# Fitting a minibinder to an HTH cro/C1-type domain

A threonine sits beside a proline on one helix of the target, an HTH cro/C1-type domain-containing protein from Bacillota. The site around it includes a stretch rich in lysine and the loop that begins the target chain. The binder is a helical miniprotein of 92 residues.

Target sequence: MKHRKEPPGDKNIIGTRVVALRKAKKMKQKEFLARLQTVGLDISPTSLSRLEGQYRLVQDYEVVAIAKALDVSVRELLGEASE

Starting binder sequence: GEMSEEEKVRRARELARRVIRLARKDPKLRRMLRYAMDPGAPPYEVAAFLEYIIENSSDPEARRAARELLDVLMDFPATSAEAVAVVRKEYQ

The two are predicted to dock like this:
Amino acid sequence: MKHRKEPPGDKNIIGTRVVALRKAKKMKQKEFLARLQTVGLDISPTSLSRLEGQYRLVQDYEVVAIAKALDVSVRELLGEASE
Amino acid sequence: GEMSEEEKVRRARELARRVIRLARKDPKLRRMLRYAMDPGAPPYEVAAFLEYIIENSSDPEARRAARELLDVLMDFPATSAEAVAVVRKEYQ
């Protein structure tokens, strides 16, 4: 057993998918932050780390920007398959 | 040019040692350091600590070291948890 453990975050539903999609594209956090900025979302490294770890809420306009920056649909980001 | 992953890890470790040394000189930063380096703390606490130094420290060496470390950590291909583990290992 580990000596001490912080529970997983539960403040959003996309954080683990953001990490998985970013890693699948071999995209570093620095590159992802830069892409977010180009689509109008300027967040700090701490804010991104909190988002990916599900320690913070994610606003609807952030979901849209994140999908654009990852070059995926909002449906895919939310885990919903296209029909 | 761009550093290899091995060079990034070595640079991150060097910068981590520098930030830790500088933070220990200031009682407030020393308390914050202890919390950020706790393996049970969320990974974002390391980034938050570095950002605090960048925004609030009167020591330009501390601000520069924190900025450089943060930049290196964001350039890892790994998750936030994996990247901060490199830094946390330098803390005793």
């Amino acid at each position: 057993m580990k000596h001490r453990k912080e529970p997983p975050g539960d403040k959003n539903i996309i954080g683990t998918r953001v990490v998985a999609l970013r890693k699948a594209k071999k995209m570093k956090q620095k590159e992802f932050l830069a892409r977010l900025q180009t689509v109008g979302l300027d967040i700090s490294p701490t804010s991104l780390s909190r988002l990916e770890g599900q320690y913070r809420l994610v606003q609807d306009y952030e979901v849209v920007a994140i999908a654009k920056a990852l070059d995926v649909s909002v449906r895919e980001l939310l885990g919903e398959a296209s029909e | 040019g761009e550093m290899s992953e091995e060079e990034k890890v070595r640079r991150a470790r060097e910068l981590a040692r520098r930030v830790i040394r500088l933070a220990r000189k200031d009682p407030k930063l020393r308390r914050m350091l202890r919390y950020a380096m706790d393996p049970g703390a969320p990974p974002y606490e390391v980034a938050a600590f570095l950002e605090y130094i960048i925004e609030n420290s009167s020591d330009p060496e501390a601000r520069r070291a924190a900025r450089e470390l943060l930049d290196v950590l964001m350039d890892f291909p790994a998750t936030s948890a994996e990247a901060v583990a490199v830094v946390r290992k330098e803390y005793q």

All complexes described here are computed models, and the binding outcomes are predicted from them rather than measured.

At the start, Tyr44, Ala47, Ala48 and Glu51 of the binder's third helix gather around target Thr46. On the fourth helix, binder Leu70 and Met74 rest against target Pro45, and Met74 forms main-chain hydrogen bonds with target Gln29 and Lys30. Each step edits the incumbent, meaning the best binder so far.

## Step 1: aspartate 75 to asparagine, serine 80 to alanine, alanine 81 to glutamate

Together, these edits are a predicted loss for binding. In the incumbent, Asp75 on the fourth helix forms a salt bridge with target Lys28, while Ser80 on the fifth hydrogen-bonds to target Gln29 and Ser49. Binder Ala81 has no regular partner. Removing the charge and the hydroxyl could explain the loss, but the variant cannot be placed reliably on the target, and no single edit can be blamed.

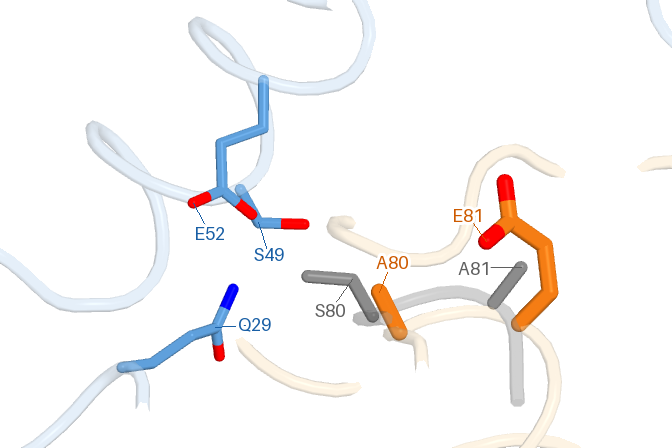
Serine 80 to alanine and alanine 81 to glutamate, overlaid on the earlier pose, with old side chains gray, new ones orange, and target Gln29, Ser49 and Glu52 blue. In every panel, a dashed line is a polar contact in that particular model; only those that persist from model to model count as bonds in the text.

## Step 2: tyrosine 44 to glutamine, leucine 70 to valine

Once these edits are made, the binder is expected to grip the target more loosely than the incumbent does. Binder Tyr44 lies across target Thr46, Ser49, Arg50 and Tyr55, and binder Leu70 meets target Pro45. Both replacements offer less nonpolar surface, a plausible cost, although the variant yields no dependable complex to inspect.

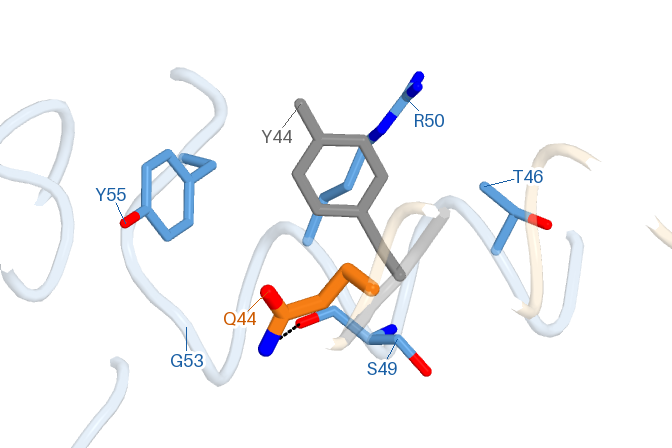
Tyrosine 44 to glutamine, with target Thr46, Ser49, Arg50 and Tyr55.

## Step 3: aspartate 38 to valine, phenylalanine 76 to tyrosine

This variant is predicted to show weaker binding than the incumbent. Both positions lie in binder loops, where Asp38 has no lasting contact and Phe76 only grazes target Lys28. The variant's placement is uncertain, and these sparse contacts do not explain the loss. The starting design stays.

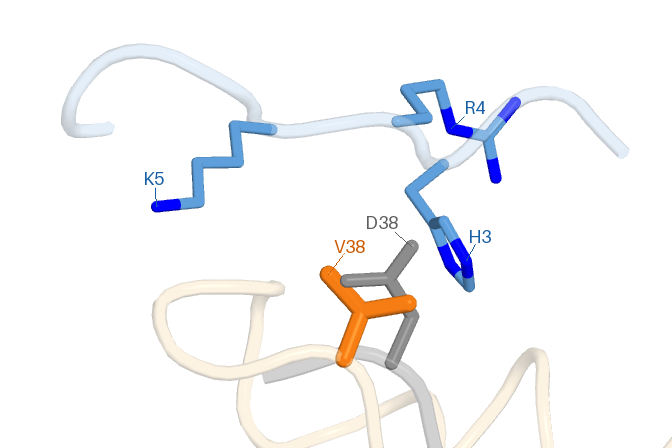
Aspartate 38 to valine, with target His3, Arg4 and Lys5.

## Step 4: proline 77 to serine, threonine 79 to aspartate, alanine 81 to glutamate

The binder bearing these edits is predicted to engage the target more tightly than the incumbent does. In the loop before the fifth helix, Thr79 only brushes target Val19 and Lys23, whereas Asp79 forms a salt bridge with that lysine. Binder Ser77 remains peripheral, like the proline, and Glu81 finds no consistent partner here. The new charge pair is the likeliest contributor, though it is not tested alone. All three edits carry forward.

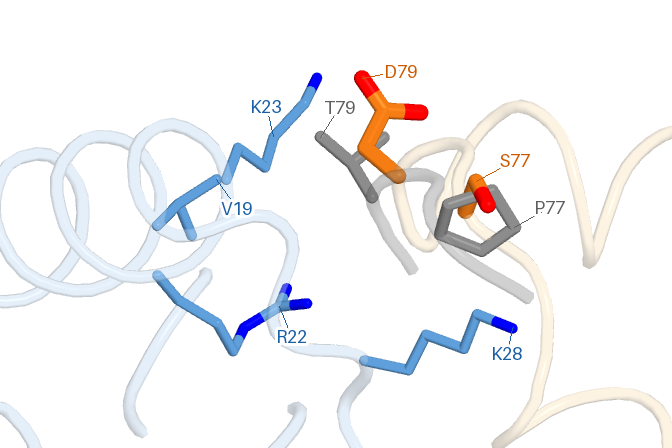
Proline 77 to serine and threonine 79 to aspartate, with target Val19, Arg22, Lys23 and Lys28.

## Step 5: serine 80 to asparagine

Evaluated in the model, this edit neither helps nor hurts binding. The longer amide keeps serine's hydrogen bond to target Gln29 and adds bonds to target Ser49 and Glu52. Meanwhile, binder Tyr44 loses its packing against target Thr46, and binder Asp79 loses its salt bridge. The gains and losses may cancel, and Ser80 stays.

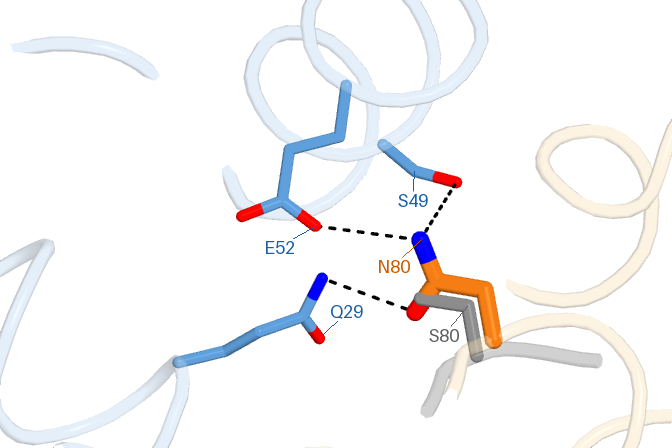
Serine 80 to asparagine, with target Gln29, Ser49 and Glu52.

## Step 6: alanine 47 to phenylalanine, phenylalanine 76 to leucine

This pair is a large predicted gain for binding. On the third helix, Ala47 reaches only target Thr46, while the phenyl ring extends to target Ser49 as well. Binder Leu76 skims target Lys28, as its predecessor does. Nearby, binder Met74 gains packing against target Gln29, and binder Asp75 against target Lys30. Broader coverage of the target helix by the ring is an attractive explanation, though the loop edit may also contribute. Both are kept.

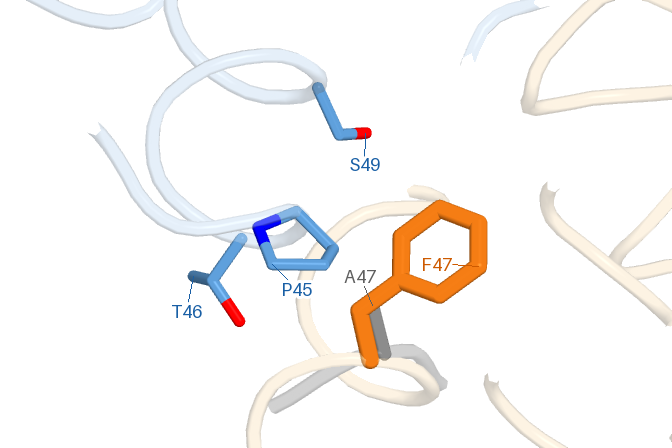
Alanine 47 to phenylalanine, with target Pro45, Thr46 and Ser49.

## Step 7: glycine 1 to serine

Once this edit is made, the binder is expected to grip about as tightly as the incumbent does. Neither residue makes a sustained target contact from the tip of the chain, and Gly1 remains.

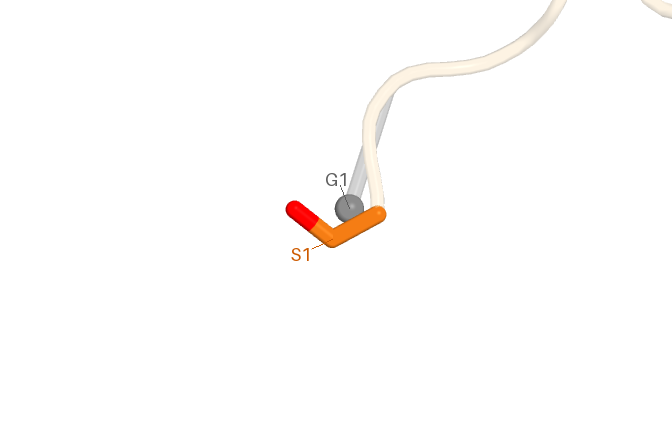
Glycine 1 to serine, with no target residue near enough to draw.

## Step 8: glutamate 51 to alanine

The alanine variant is predicted to show far weaker binding than the incumbent. Binder Glu51 lies against target Thr46 and hydrogen-bonds to both its backbone and its side chain. A methyl group can make neither bond and scarcely reaches the threonine. Because the edit stands alone, it is good evidence that this carboxylate anchors the third helix. Glu51 is retained.

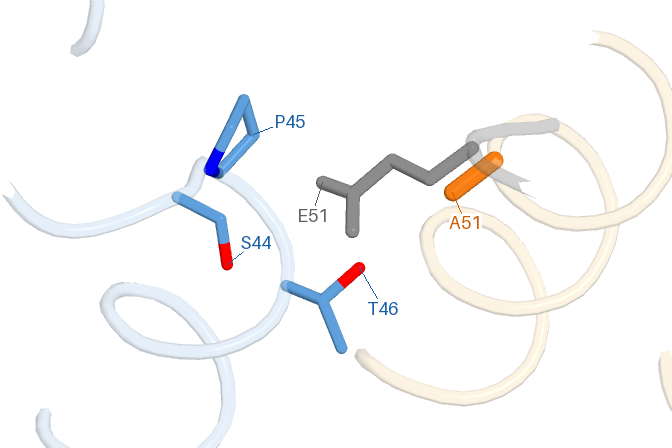
Glutamate 51 to alanine, with target Ser44, Pro45 and Thr46.

## Step 9: tyrosine 35 to arginine, valine 72 to isoleucine

With these edits, the modelled binder engages the target more tightly than the incumbent does. Tyr35 on the second helix has no stable partner, but arginine forms a salt bridge with target Glu6, and binder Gly40 gains a main-chain hydrogen bond to the same residue. Binder Glu5 also pairs with target Lys28, and binder Phe47 gains a backbone hydrogen bond with target Thr46.

Position 72 on the fourth helix makes no regular contact before or after, so the arginine seems the likelier cause, perhaps by securing the target's opening loop. Both edits carry forward.

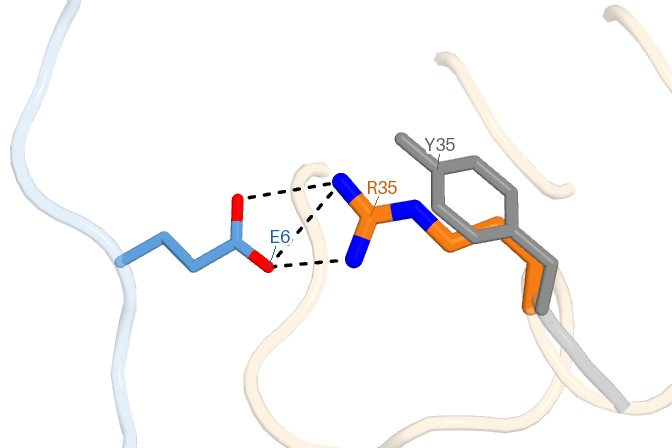
Tyrosine 35 to arginine beside target Glu6, with the old binder overlaid on the new pose.

## Step 10: arginine 30 to lysine, serine 80 to proline

In the computed comparison, these edits neither help nor hurt binding. Position 30 on the second helix has no fixed partner with either side chain. Binder Ser80 now only skirts target Arg22, Gln29 and Glu52, so there may be little to lose there. Proline settles against target Val19 and binder Asp71 pairs with target Lys30, without net benefit. Neither edit is kept.

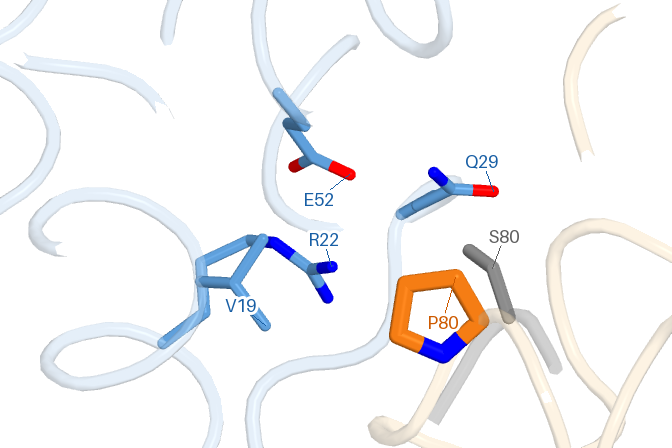
Serine 80 to proline, with target Val19, Arg22, Gln29 and Glu52.

## Step 11: leucine 70 to tryptophan, alanine 78 to aspartate

This pair is predicted to be binding-neutral. Tryptophan meets target Pro45 as leucine does, finding no new partner for its bulk. In the binder loop, Asp78 keeps alanine's backbone hydrogen bond to target Arg22 and extends its packing from target Lys26 to Lys23 and Lys28 too. Binder Asp71 gains a salt bridge with target Lys30, but binder Phe47 slips off target Ser49. These changes may offset one another, and the incumbent stands.

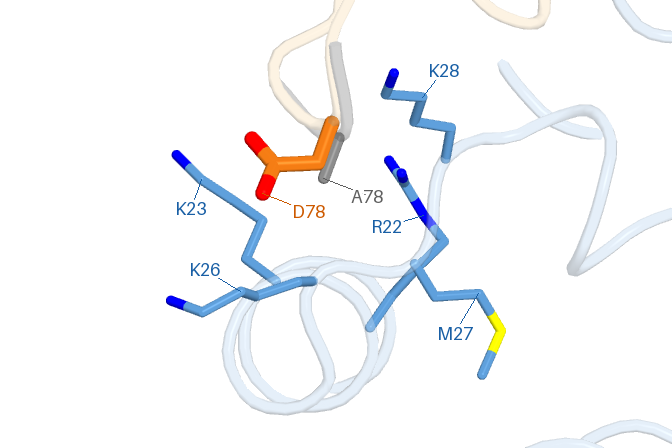
Alanine 78 to aspartate, with target Arg22, Lys23, Lys26 and Lys28.

## Step 12: alanine 78 to valine

The valine variant is expected to show stronger binding than the incumbent. It preserves the backbone bond to target Arg22 and nestles among target Lys23, Lys26 and Lys28, where alanine meets only Lys26. Lysine carries its charge on a long hydrocarbon stem, and a branched nonpolar group probably suits those stems. Aspartate reaches the same lysines in step 11 without a gain, although its companion edit clouds the comparison. Val78 is adopted.

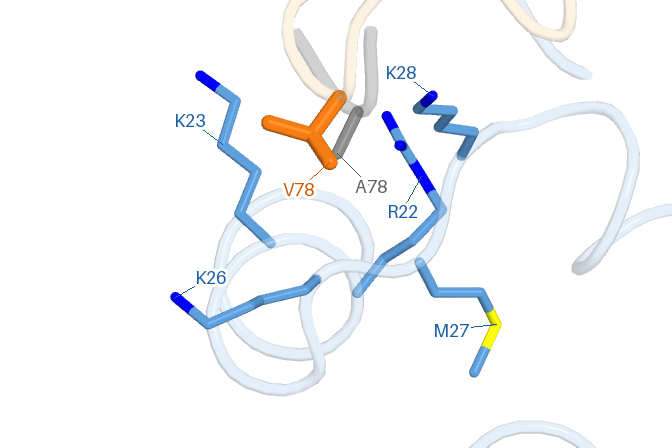
Alanine 78 to valine, with target Arg22, Lys23, Lys26 and Lys28.

## Step 13: aspartate 38 to serine, leucine 76 to aspartate, serine 77 to aspartate

Once these edits are made, the binder is expected to grip far more loosely than the incumbent does. Ser38 removes a like-charge approach to target Glu6, but the new loop aspartates only graze the target and form no salt bridges. Binder Asp75 trades its backbone bond to target Lys28 for packing and a salt bridge, and comes off target Lys30. Binder Val78 loses its backbone bond to target Arg22. Crowding acids into this loop may distort it, and the edits are dropped.

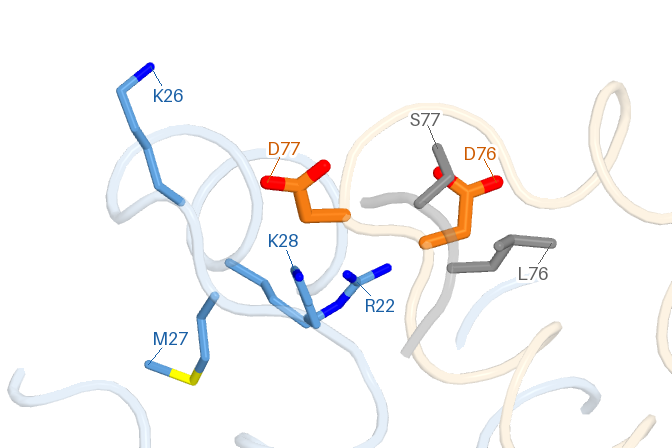
Leucine 76 to aspartate and serine 77 to aspartate, with target Arg22, Lys26, Met27 and Lys28.

## Step 14: glutamate 51 to histidine

The binder bearing histidine is predicted to engage the target less tightly than the incumbent does. The ring lies against target Ser44 and Pro45 and still hydrogen-bonds to target Thr46, but the bond to the threonine's backbone disappears. A carboxylate, able to accept bonds from backbone and hydroxyl together, appears the better match. Glu51 stays.

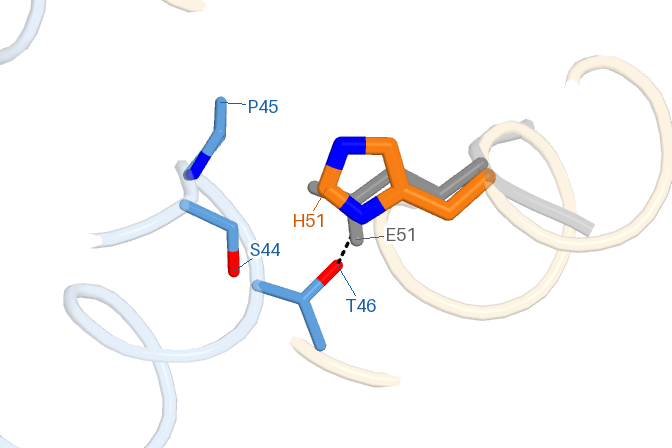
Glutamate 51 to histidine, with target Ser44, Pro45 and Thr46.

## Step 15: glycine 40 to tyrosine, valine 78 to alanine

Evaluated together, these loop edits greatly hurt predicted binding. Tyr40 keeps the main-chain bond to target Glu6 and adds packing along target His3, Arg4 and Lys5, though binder Pro42 loses contact with that glutamate. Ala78 gives up valine's lysine contacts and its bond to target Arg22, and binder Asp75 loses its backbone bond to target Lys28. Undoing step 12 probably explains part of the drop, but its size suggests that tyrosine may cost something too. Neither edit survives.

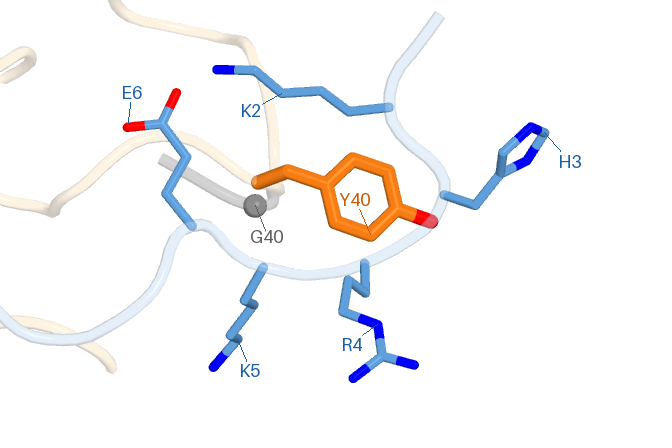
Glycine 40 to tyrosine, with target His3, Arg4, Lys5 and Glu6.

## Step 16: glutamate 51 to arginine, aspartate 79 to arginine, serine 80 to asparagine

This combination is a large predicted loss for binding. The binder's acidic holds on target Thr46 and Lys23 vanish, and it docks differently. Its Arg51 now meets target Thr38, its Arg79 bonds to target Ser73, and its Asn80 bonds to target Lys68 and Asp71. Reversing two charges against a largely basic site plausibly drives the move, since Asn80 alone is neutral in step 5. The incumbent is unchanged.

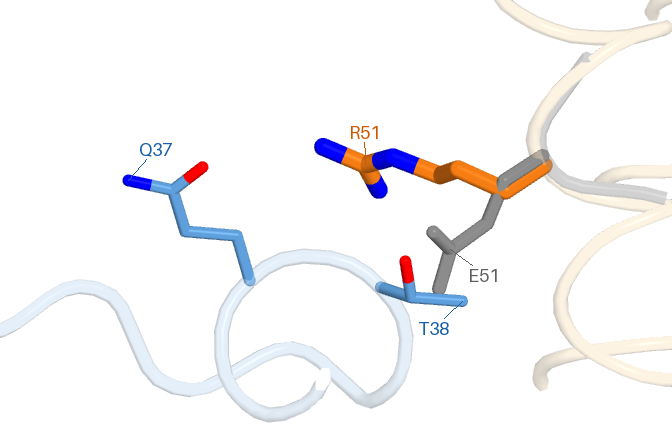
Glutamate 51 to arginine near target Gln37 and Thr38, with the old binder overlaid on the new pose.

## Step 17: aspartate 79 to glycine

With this edit made, the binder is expected to hold the target far more loosely than the incumbent does. Glycine forfeits both the packing and the salt bridge with target Lys23. The backbone bonds from binder Asp75 to target Lys28 and from binder Val78 to target Arg22 also go, and extra packing by binder Tyr44 and Met74 does not compensate. The lost charge and glycine's flexibility may together unsettle the whole loop. Asp79 remains.

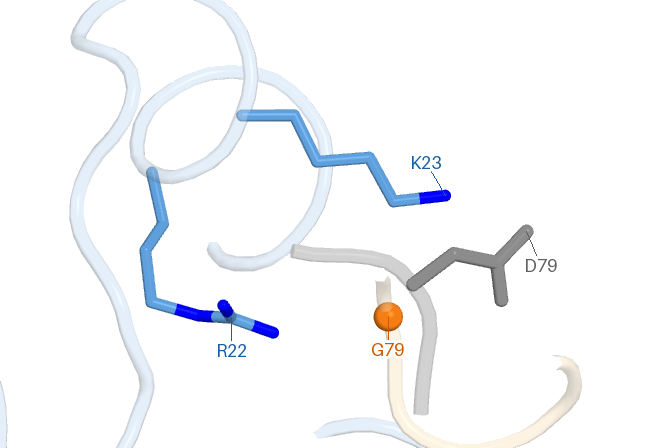
Aspartate 79 to glycine, with target Arg22 and Lys23.

## Step 18: glutamate 51 to serine, methionine 74 to phenylalanine, valine 78 to glutamate

This variant is predicted to show much weaker binding than the incumbent. Ser51 bonds to target Thr46 but misses its backbone. Phe74 spreads onto target Gln29, Leu33 and Leu48 while losing the main-chain bond to Gln29. Glu78 keeps the bond to target Arg22, yet neither it nor binder Asp79 packs against target Lys23. The earlier single edits make position 51 a prime suspect, though the others may share the cost. None is kept.

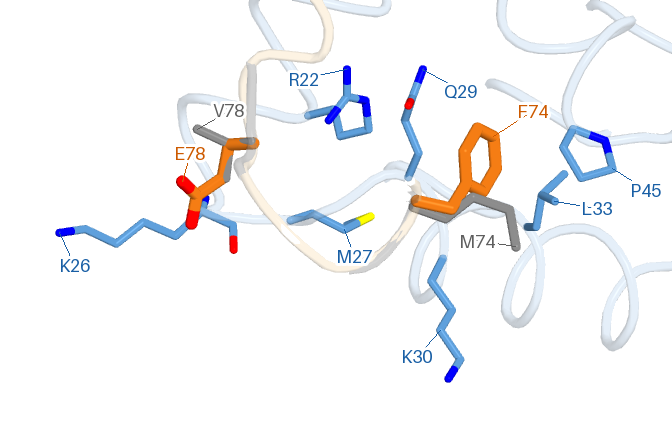
Methionine 74 to phenylalanine and valine 78 to glutamate, with target Arg22, Lys26, Gln29, Lys30, Leu33 and Pro45.

## Step 19: glycine 40 to alanine, phenylalanine 47 to aspartate

Bearing these edits, the modelled binder engages the target far less tightly than the incumbent does. Ala40 preserves the main-chain bond to target Glu6. Phe47 covers target Pro45, Thr46 and Ser49, whereas Asp47 packs only against the threonine, despite hydrogen bonds to it and to the serine. Binder Pro42 also leaves target Glu6, and binder Val78 loses target Arg22 and Lys23. Read alongside step 6, this suggests that the ring's surface matters, although neither step isolates it. Both edits are discarded.

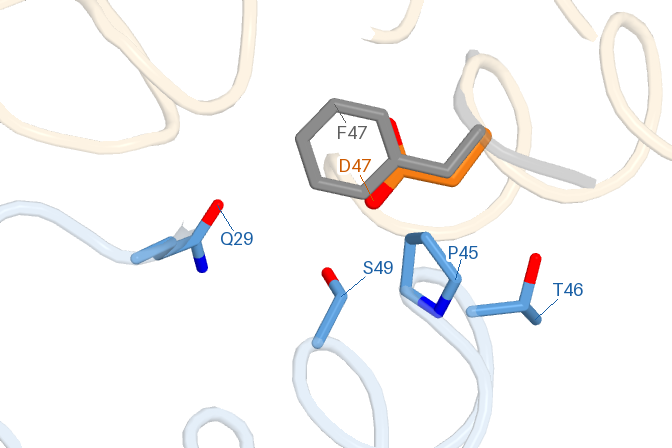
Phenylalanine 47 to aspartate, with target Gln29, Pro45, Thr46 and Ser49.

## The resulting design

The best design is the one from step 12, with far stronger predicted binding than the start. It carries Arg35, Phe47, Ile72, Leu76, Ser77, Val78, Asp79 and Glu81. Its interface is modelled with confidence and also shows salt bridges from binder Glu81 to target Lys5 and from binder Asp71 to target Lys30.

Final binder sequence: GEMSEEEKVRRARELARRVIRLARKDPKLRRMLRRAMDPGAPPYEVFAFLEYIIENSSDPEARRAARELLDILMDLSVDSEEAVAVVRKEYQ

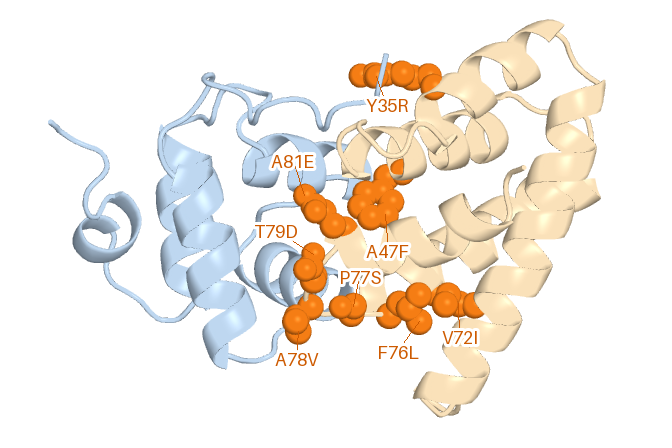
The whole final complex, with the target pale blue, the binder pale orange, and side chains that differ from the start as orange spheres.

## What this target wants from a binder

Around target Thr46, the predictions favor a glutamate at binder position 51, bonding to both backbone and side chain. They also favor aromatic surface at binder positions 44 and 47, though that evidence comes from combined edits.

Along the target's basic stretch, they favor a small branched nonpolar residue at binder position 78 and an aspartate at 79 facing target Lys23, with the backbone bonds of binder Met74, Asp75 and Val78 intact. At target Glu6, the favored arrangement is an arginine at binder position 35 and a main-chain bond from Gly40.

The predictions argue against replacing the acids at binder positions 51 and 79, exchanging the aromatic rings for smaller polar groups, or adding acids at 76 and 77 merely because the target is basic. Extra packing or hydrogen bonds bring no predicted benefit in the variants that give up these anchors.